# Minibinder design against a cytidyltransferase-like protein

The target was a cytidyltransferase-like domain-containing protein from a marine sediment metagenome.

Target sequence: MKMVLVSGGFDPLHDGHLDLLEGAAQYGSVIVALTSDAWLVRKKGYAFLPWLVRARILRALEPVHDVINFNDGDNSTCSALLKVLPQIFANGGDRTEADSREHEVCHKFGIKELFDVGGPKKVSSQGLVNDAIFECTGLRP

Starting minibinder sequence: MKSKRKKLSIKEFKKLVEVSGYKSSKKFKKYLKKEFGLSDKNAKKIFIKAFFKAYFPLFQEFKNDNFSFFFQ

Folding the sequences together gives this model.
Amino acid sequence: MKMVLVSGGFDPLHDGHLDLLEGAAQYGSVIVALTSDAWLVRKKGYAFLPWLVRARILRALEPVHDVINFNDGDNSTCSALLKVLPQIFANGGDRTEADSREHEVCHKFGIKELFDVGGPKKVSSQGLVNDAIFECTGLRP
Amino acid sequence: MKSKRKKLSIKEFKKLVEVSGYKSSKKFKKYLKKEFGLSDKNAKKIFIKAFFKAYFPLFQEFKNDNFSFFFQ
């Protein structure tokens, strides 16, 4: 059985994430390398849901086989790729090129990189949160 | 075959979130206070709204019945 690694924060989850995960599941068993709360703070200033809650929700989704943590201190998925050694690393539509470090790991270990899995996205996690802030308060970032 | 599920109203879904114990991270509350000066009461209101907007449309996609992931 092929293992397919997908990485991200999924915070909060939305339709575009489901499209990605369902697309990845066509290639094998999907393992989600779920980024830390600290990674989310570095990227967007907050974590909406704690890691354990995000993982529980993801494990409840049909296309998801497992969820793992990994060291994302360098802002890459490299440690997860090395930990899992999947056959496939699947990336969504808003990621058009690999991080050079991730590409080097994939090349060295024969991991196939896929891009544009799940098609184009029209919804974002930050968009959903910002809309909720605006609807409750009238305020925008 | 998907089991026949009771359709939830918006009010029922929000109540389930409240009783589930799901909460925003402390980092989200800190962000709201820092960026907008918002109170914990506002943060709870925003959390419930954002959680609803994200997860209510996806509710039927979960492996388990409608309630199990809220209460495990």
């Amino acid at each position: 059985m092929k293992m397919v690694l997908v990485s991200g924060g999924f915070d909060p989850l939305h339709d575009g994430h489901l499209d990605l995960l369902e697309g990845a599941a066509q290639y094998g068993s999907v393992i989600v390398a779920l980024t830390s709360d600290a990674w989310l703070v570095r990227k967007k200033g907050y974590a909406f849901l704690p890691w354990l809650v995000r993982a529980r929700i993801l494990r409840a989704l049909e296309p998801v086989h497992d969820v793992i943590n990994f060291n994302d201190g360098d802002n890459s998925t490299c440690s997860a790729l090395l930990k899992v050694l999947p056959q496939i690393f699947a990336n969504g539509g808003d990621r058009t090129e690999a991080d050079s470090r991730e590409h080097e790991v994939c090349h060295k270990f024969g991991i196939k990189e896929l891009f544009d899995v799940g098609g184009p996205k029209k919804v974002s996690s930050q968009g959903l949160v910002n809309d909720a802030i605006f609807e409750c308060t009238g305020l925008r970032p | 075959m998907k089991s026949k599920r009771k359709k939830l109203s918006i009010k029922e879904f929000k109540k389930l979130v409240e009783v589930s114990g799901y909460k925003s991270s402390k980092k989200f509350k800190k962000y709201l206070k820092k960026e907008f000066g918002l109170s914990d009461k506002n943060a709870k209101k925003i959390f419930i709204k954002a959680f609803f907007k994200a997860y209510f449309p996806l509710f039927q996609e979960f492996k388990n019945d409608n309630f199990s992931f809220f209460f495990q």

All structures and binding effects described here were computed, and confirming them would take experiments.

## The target's Phe48 loop and Leu18 helix

The predicted verdict on F47L, in the binder's helix 3, was reduced binding. Phe47 had rested against Phe48 and Leu49 in a target loop, and leucine reached the same residues. Elsewhere, binder Lys53 gained packing against target Glu135, but binder Tyr55 lost target Leu49 and binder Leu58 lost target Leu13. The smaller side chain probably filled this hydrophobic patch less well than the ring. The starting sequence remained the working design.

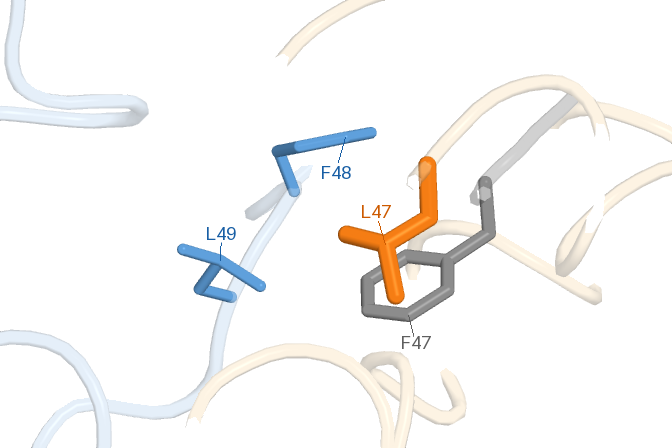
F47L beside target Phe48 and Leu49, with the old side chain in gray, the new one in orange and the target's residues in blue. In every panel, a dashed line is a polar contact in that particular model; the description keeps to bonds found in a majority of the models.

For the E61Y mutant, altered in the loop after helix 3, the computed affinity held about steady. Binder Glu61 had touched target Leu18 while lying close to the like charge of target Glu22. Tyrosine removed that pairing and lay against both residues. The change looked chemically sensible, and the contacts did not explain why it brought no clear benefit. Glu61 was kept.

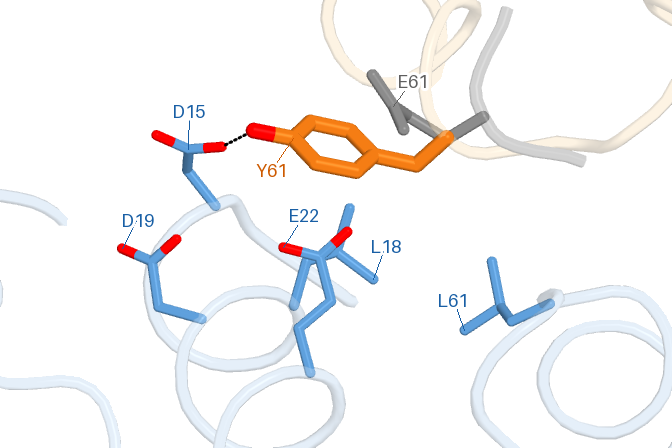
E61Y with target Asp15, Leu18, Asp19, Glu22 and Leu61.

The F28V mutant, changed in helix 2, was expected to bind the target far less tightly than the working design. Binder Phe28 had sat among target Tyr46, Phe48 and Val129, bridging a loop and a helix. With valine there, no reliable bound arrangement emerged, so there were no new contacts to compare. A short, branched side chain presumably could not span the space that the ring had occupied. The mutation was dropped.

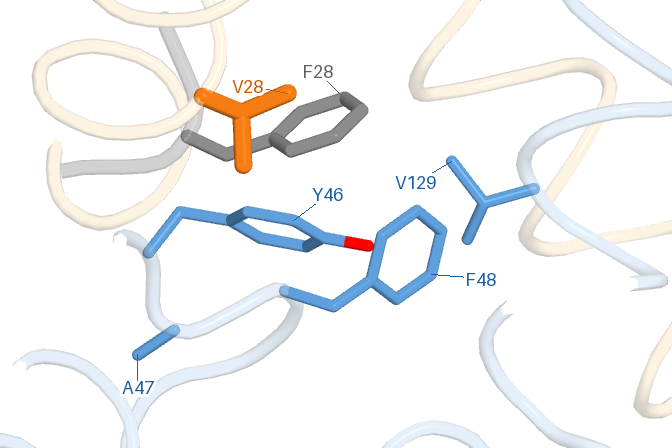
F28V with target Tyr46, Ala47, Phe48 and Val129.

## The middle of the binder's helix 3

For A54T, the modelled verdict was weaker binding. Binder Ala54 had contacted target Pro12, and threonine kept that contact while reaching target Leu128. Binder Arg5 also picked up target Leu18 and a salt bridge to target Glu22. About a turn away along helix 3, however, binder Lys49 lost its packing against target Ala132, and binder Ala50 lost target Val129. The extra bulk may have kept the helix from seating closely.

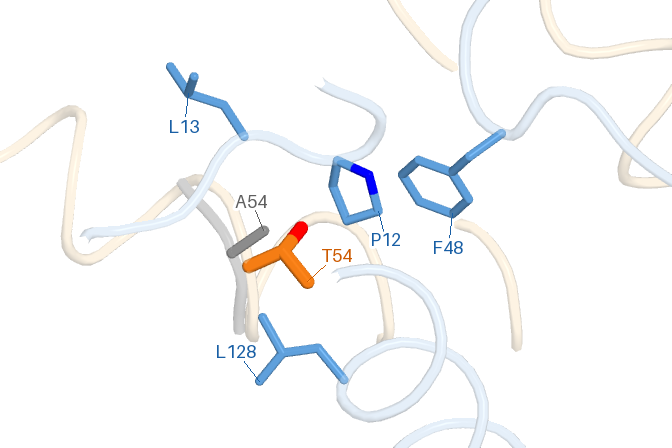
A54T with target Pro12, Leu13, Phe48 and Leu128.

With A54D at the same position, the predicted affinity declined steeply. Aspartate gave up the contact with target Pro12 and only grazed target Asp15, Val123 and Leu128. The binder moved, separating its Lys53 from target Ala132 and its Leu58 from target Asp15. A carboxylate is costly to bury, and the nearby Asp15 may have repelled it. Together, the threonine and aspartate mutants suggested a site suited to a small, nonpolar residue, and Ala54 stayed.

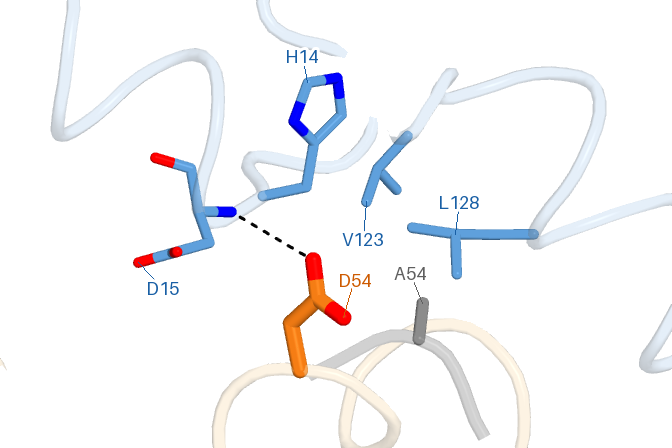
A54D with target His14, Asp15, Val123 and Leu128, the old binder laid onto the new pose.

The F51L mutant was predicted to bind more tightly than the working design. Binder Phe51 had lain against target Phe48 and Leu49, whereas leucine touched only Phe48. The binder settled into a different position, in which Leu16 and Val19 of its helix 1 met target Ile57 and its Arg5 formed a salt bridge with target Asp15. In exchange, binder Tyr55 lost its packing against target Pro12 and Leu49 and its hydrogen bond to the backbone of target Leu13.

Trimming the ring seemed to allow a better overall fit, even though position 51 itself touched less of the target. The same substitution had been unfavorable one turn earlier, at position 47, so its effect depended on the setting. F51L was carried forward into the working design.

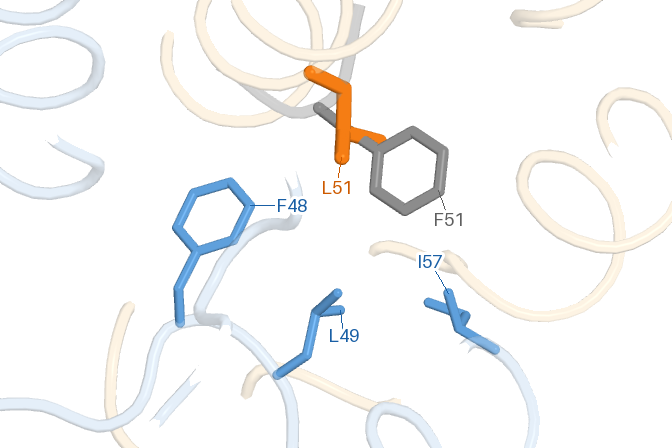
F51L with target Phe48, Leu49 and Ile57.

## The ends of helix 2 and the binder's N-terminus

The computed verdict on F36W, late in helix 2, was reduced binding. Tryptophan contacted the same target residues as Phe36 had: Ile133, Leu139, Arg140 and Pro141. The binder shifted, though. Its Lys27 reached target Tyr46, its Leu38 reached target Leu139, and its Tyr31 gained a hydrogen bond to target Gln126 while leaving target Gly45. Contacts that had arrived with F51L were also lost, namely the salt bridge from binder Arg5 to target Asp15 and the packing of binder Val19 against target Ile57. Making room for the larger indole may have cost more than it returned, and Phe36 was retained.

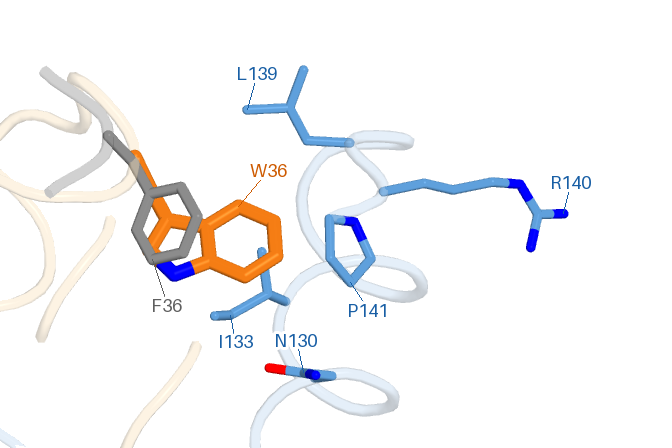
F36W with target Asn130, Ile133, Leu139, Arg140 and Pro141, the old binder laid onto the new pose.

For the S24N mutant, altered in the loop leading into helix 2, the predicted affinity improved. Binder Ser24 had touched only target Pro50, while asparagine extended to target Val53 as well. No new hydrogen bond to the target appeared, so the gain plausibly came from a slightly longer side chain covering more surface while remaining polar enough for a loop. S24N joined F51L in the working design.

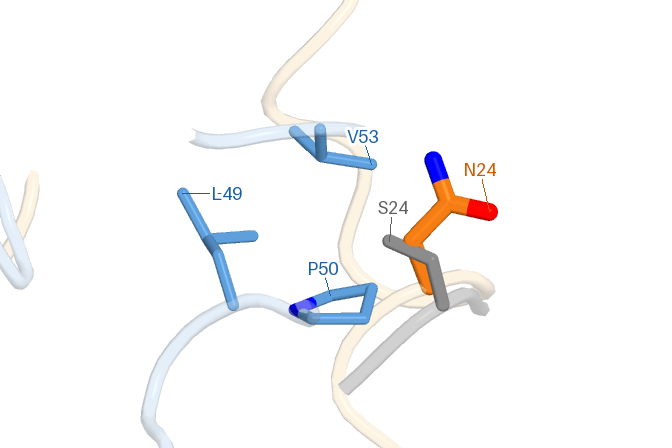
S24N with target Leu49, Pro50 and Val53.

The K2R mutant was expected to bind about as well as the working design. Position 2 lay in the binder's N-terminal loop, where neither lysine nor arginine made a lasting contact with the target. Exchanging one positive side chain for another away from the interface gave little reason for a change, and Lys2 was left in place.

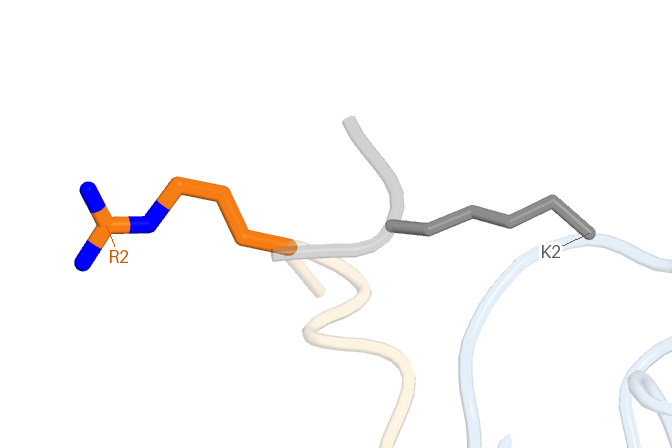
K2R, with the old binder laid onto the new pose and no target residue near enough to be drawn.

## The face of helix 2 and the binder's C-terminal loop

When F28V was made again, now alongside F51L and S24N, the predicted verdict was greatly reduced binding. In this working design, binder Phe28 nestled against target Tyr46, Phe48 and Val129, and its backbone formed a hydrogen bond with that of target Ala47. The valine mutant once more could not be placed on the target with confidence. The gains made elsewhere had apparently not lessened the dependence on this ring, and the mutation was discarded.

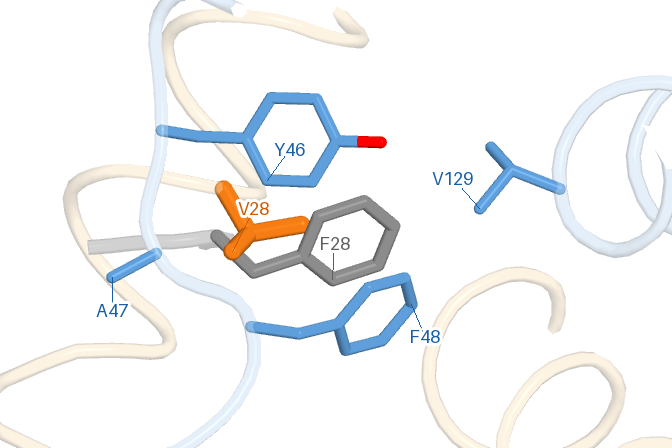
F28V shown against target Tyr46, Ala47, Phe48 and Val129.

For Y31H, a turn further along helix 2, the modelled affinity fell sharply. Binder Tyr31 had covered target Gly45 and Tyr46, but histidine kept only Tyr46. Binder Tyr55 gained target Ile57, while the binder's N-terminal loop loosened: Arg5 lost its packing against target Asp19, Lys6 its salt bridge to target Glu62, and Leu8 its contact with target Leu18. The smaller, more polar ring probably covered the target loop less well, although its link to those distant losses was unclear. Tyr31 was kept.

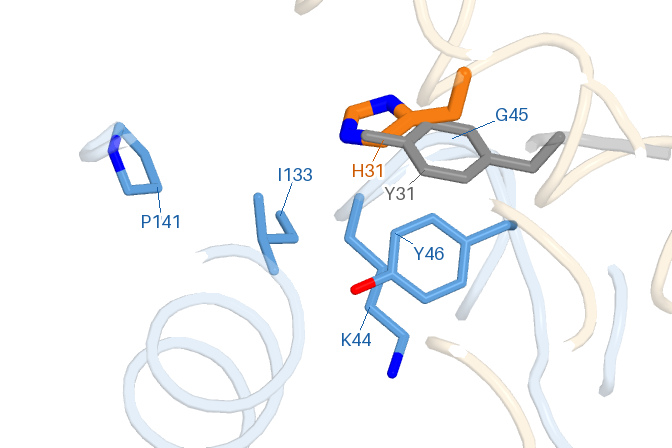
Y31H with target Lys44, Gly45, Tyr46, Ile133 and Pro141.

The E61Y mutant, remade on the updated working design, was predicted to bind far less tightly than that design. By this stage binder Glu61 had no persistent contact with the target. Tyrosine reached target Leu18, and binder Tyr55 gained target Ile57, but binder Arg5, Lys6 and Leu8 lost the same contacts as in Y31H. Tyr61 may have competed with binder Leu8 for Leu18, though Y31H had shown that these losses could occur without such competition. A mutation that had been neutral in the starting design was thus costly in this one, and it was not adopted.

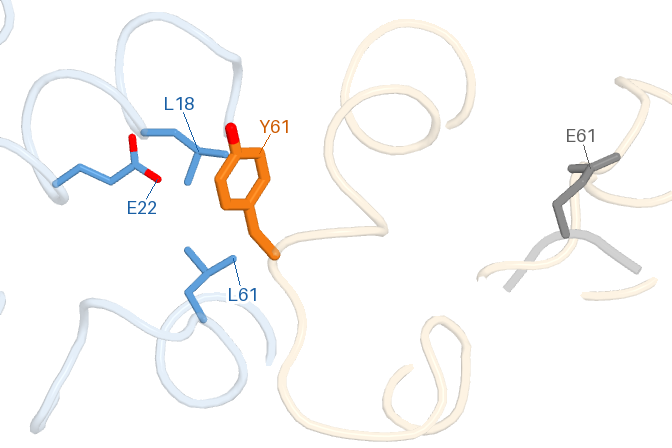
E61Y with target Leu18, Glu22 and Leu61, the old binder laid onto the new pose.

The computed verdict on F36Y was essentially unchanged binding. At this helix 2 position, tyrosine held on to target Ile133 and Leu139 but lacked the contacts that phenylalanine had made with target Arg140 and Pro141. Tryptophan had kept those contacts and still fared worse, which suggested that ring size mattered more here than touching the very end of the target chain. The working design kept Phe36.

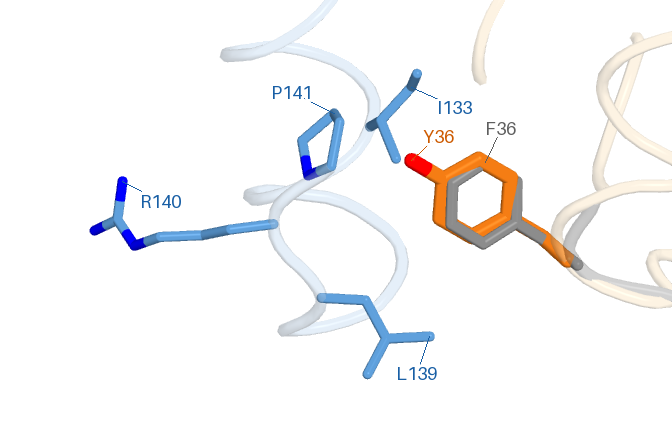
F36Y with target Ile133, Leu139, Arg140 and Pro141.

With L32M, also in helix 2, the predicted affinity dropped by a large margin. Both leucine and methionine contacted target Ile133, but the binder changed position. Its Leu16 gained target Val53, its Leu51 target Leu49 and its Tyr55 target Pro12, while its Arg5, Lys6 and Leu8 again lost contacts with target Asp19, Glu62 and Leu18, respectively. Branched leucine may have set the position of helix 2 in a way that the longer, more flexible methionine could not. The local contact alone did not account for so large an effect. Leu32 stayed.

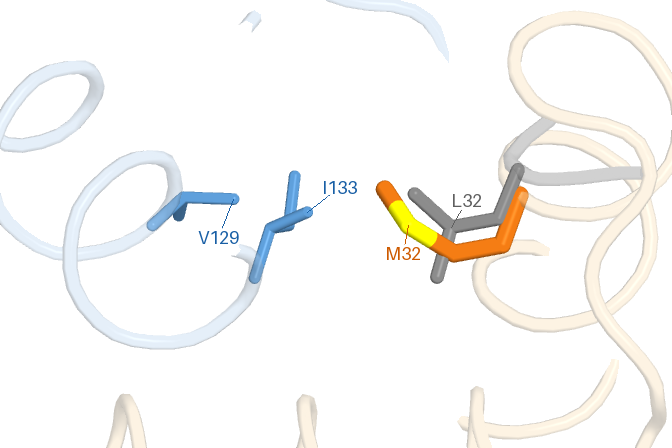
L32M with target Val129 and Ile133, the old binder laid onto the new pose.

## The target's Phe48 and Val129 patch and its acidic helix

The A50T mutant, changed in helix 3, was expected to bind about as tightly as the working design. Binder Ala50 had sat against target Phe48 and Val129. Threonine kept both and added target Pro12, while binder Lys27 lost target Ala47. Position 50 seemed to have room for a small branched residue, unlike position 54 in the starting design, but the added contact brought no clear advantage and the mutation was not carried forward.

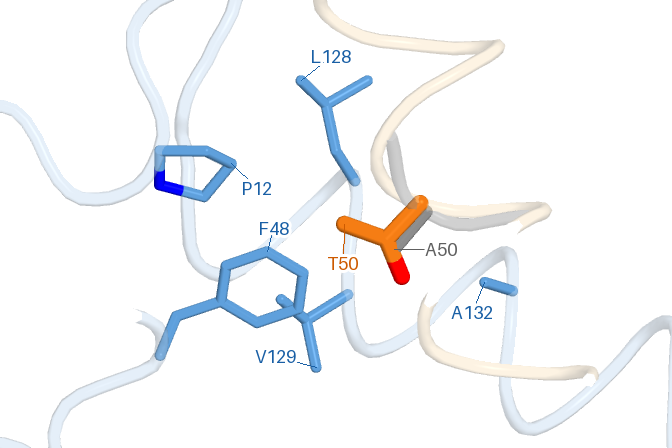
A50T with target Pro12, Phe48, Leu128, Val129 and Ala132.

For R5Y, in the N-terminal loop, the modelled verdict was little change in binding. Binder Arg5 had lain along target Asp15 and Asp19 and formed salt bridges with both. Tyrosine preserved the packing without the charge pairing. Salt bridges at a protein surface often yield little net energy because water competes for the charges, which may explain why these were dispensable. Arg5 remained.

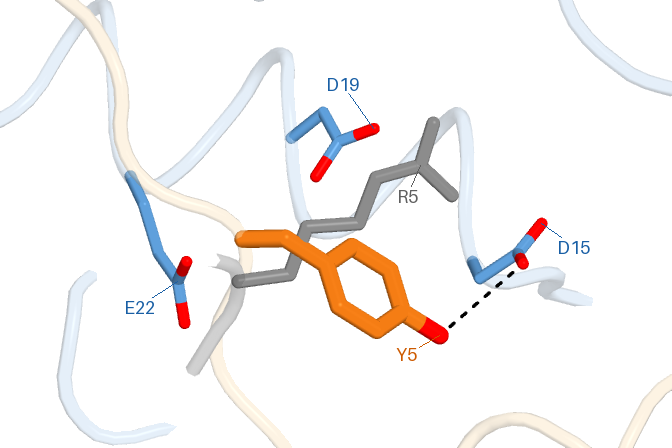
R5Y with target Asp15, Asp19 and Glu22.

For the F28H mutant, back in helix 2, the computed affinity declined severely. No dependable complex was obtained, in contrast to the fit of binder Phe28 against target Tyr46, Phe48 and Val129 and its backbone hydrogen bond to target Ala47. Histidine offered a ring but was smaller and more polar, whereas valine had been nonpolar but short. Taken together, the results suggested that this site needed both size and hydrophobicity, and Phe28 was retained.

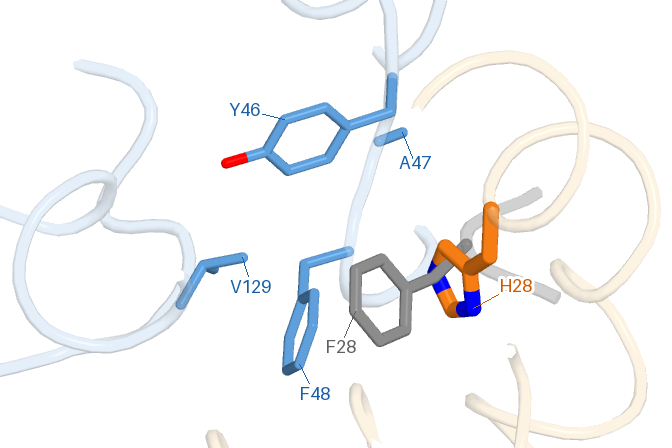
F28H with target Tyr46, Ala47, Phe48 and Val129.

## The whole interface

The best design overall carried S24N and F51L. It was predicted to bind far better than the starting design, and its interface was modelled with confidence.

Final sequence: MKSKRKKLSIKEFKKLVEVSGYKNSKKFKKYLKKEFGLSDKNAKKIFIKALFKAYFPLFQEFKNDNFSFFFQ

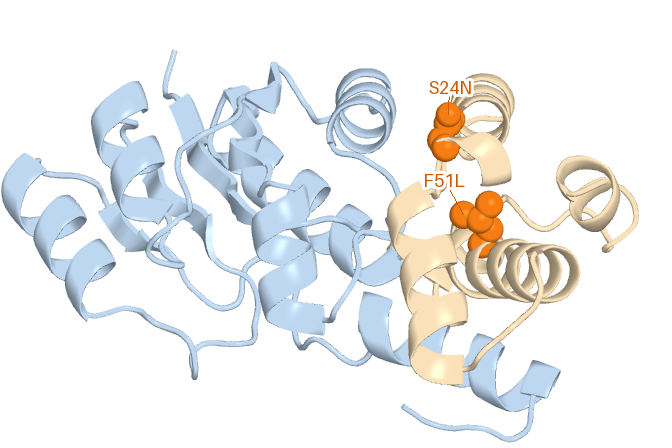
The whole final complex, with the target in pale blue, the binder in pale orange and the side chains changed by S24N and F51L as orange spheres.

The predictions favored a binder that covered the target's loop from Gly45 to Leu49 and its helix around Val129 and Ile133 with closely fitted, largely nonpolar side chains. The binder's helix 2 appeared to carry much of this interface, with a large hydrophobic ring at position 28, tyrosine at 31, leucine at 32 and either phenylalanine or tyrosine at 36. On helix 3, the preferred residues were phenylalanine at 47, a small side chain such as alanine or threonine at 50, leucine at 51 and alanine at 54. In the binder's loops, asparagine at 24 extended the contact to target Val53, while position 5 accepted arginine or tyrosine and position 2 lysine or arginine.

The predictions disfavored shrinking the binder's aromatic residues at 28, 31 or 47, enlarging 36 to tryptophan, placing methionine at 32, and adding bulk or negative charge at 54. Once S24N and F51L were present, they also disfavored tyrosine at 61. Several of the largest predicted losses coincided with the binder's N-terminal loop losing contacts with target Leu18, Asp19 and Glu62, so the favored designs preserved the fit across the whole interface as well as at the mutated residue.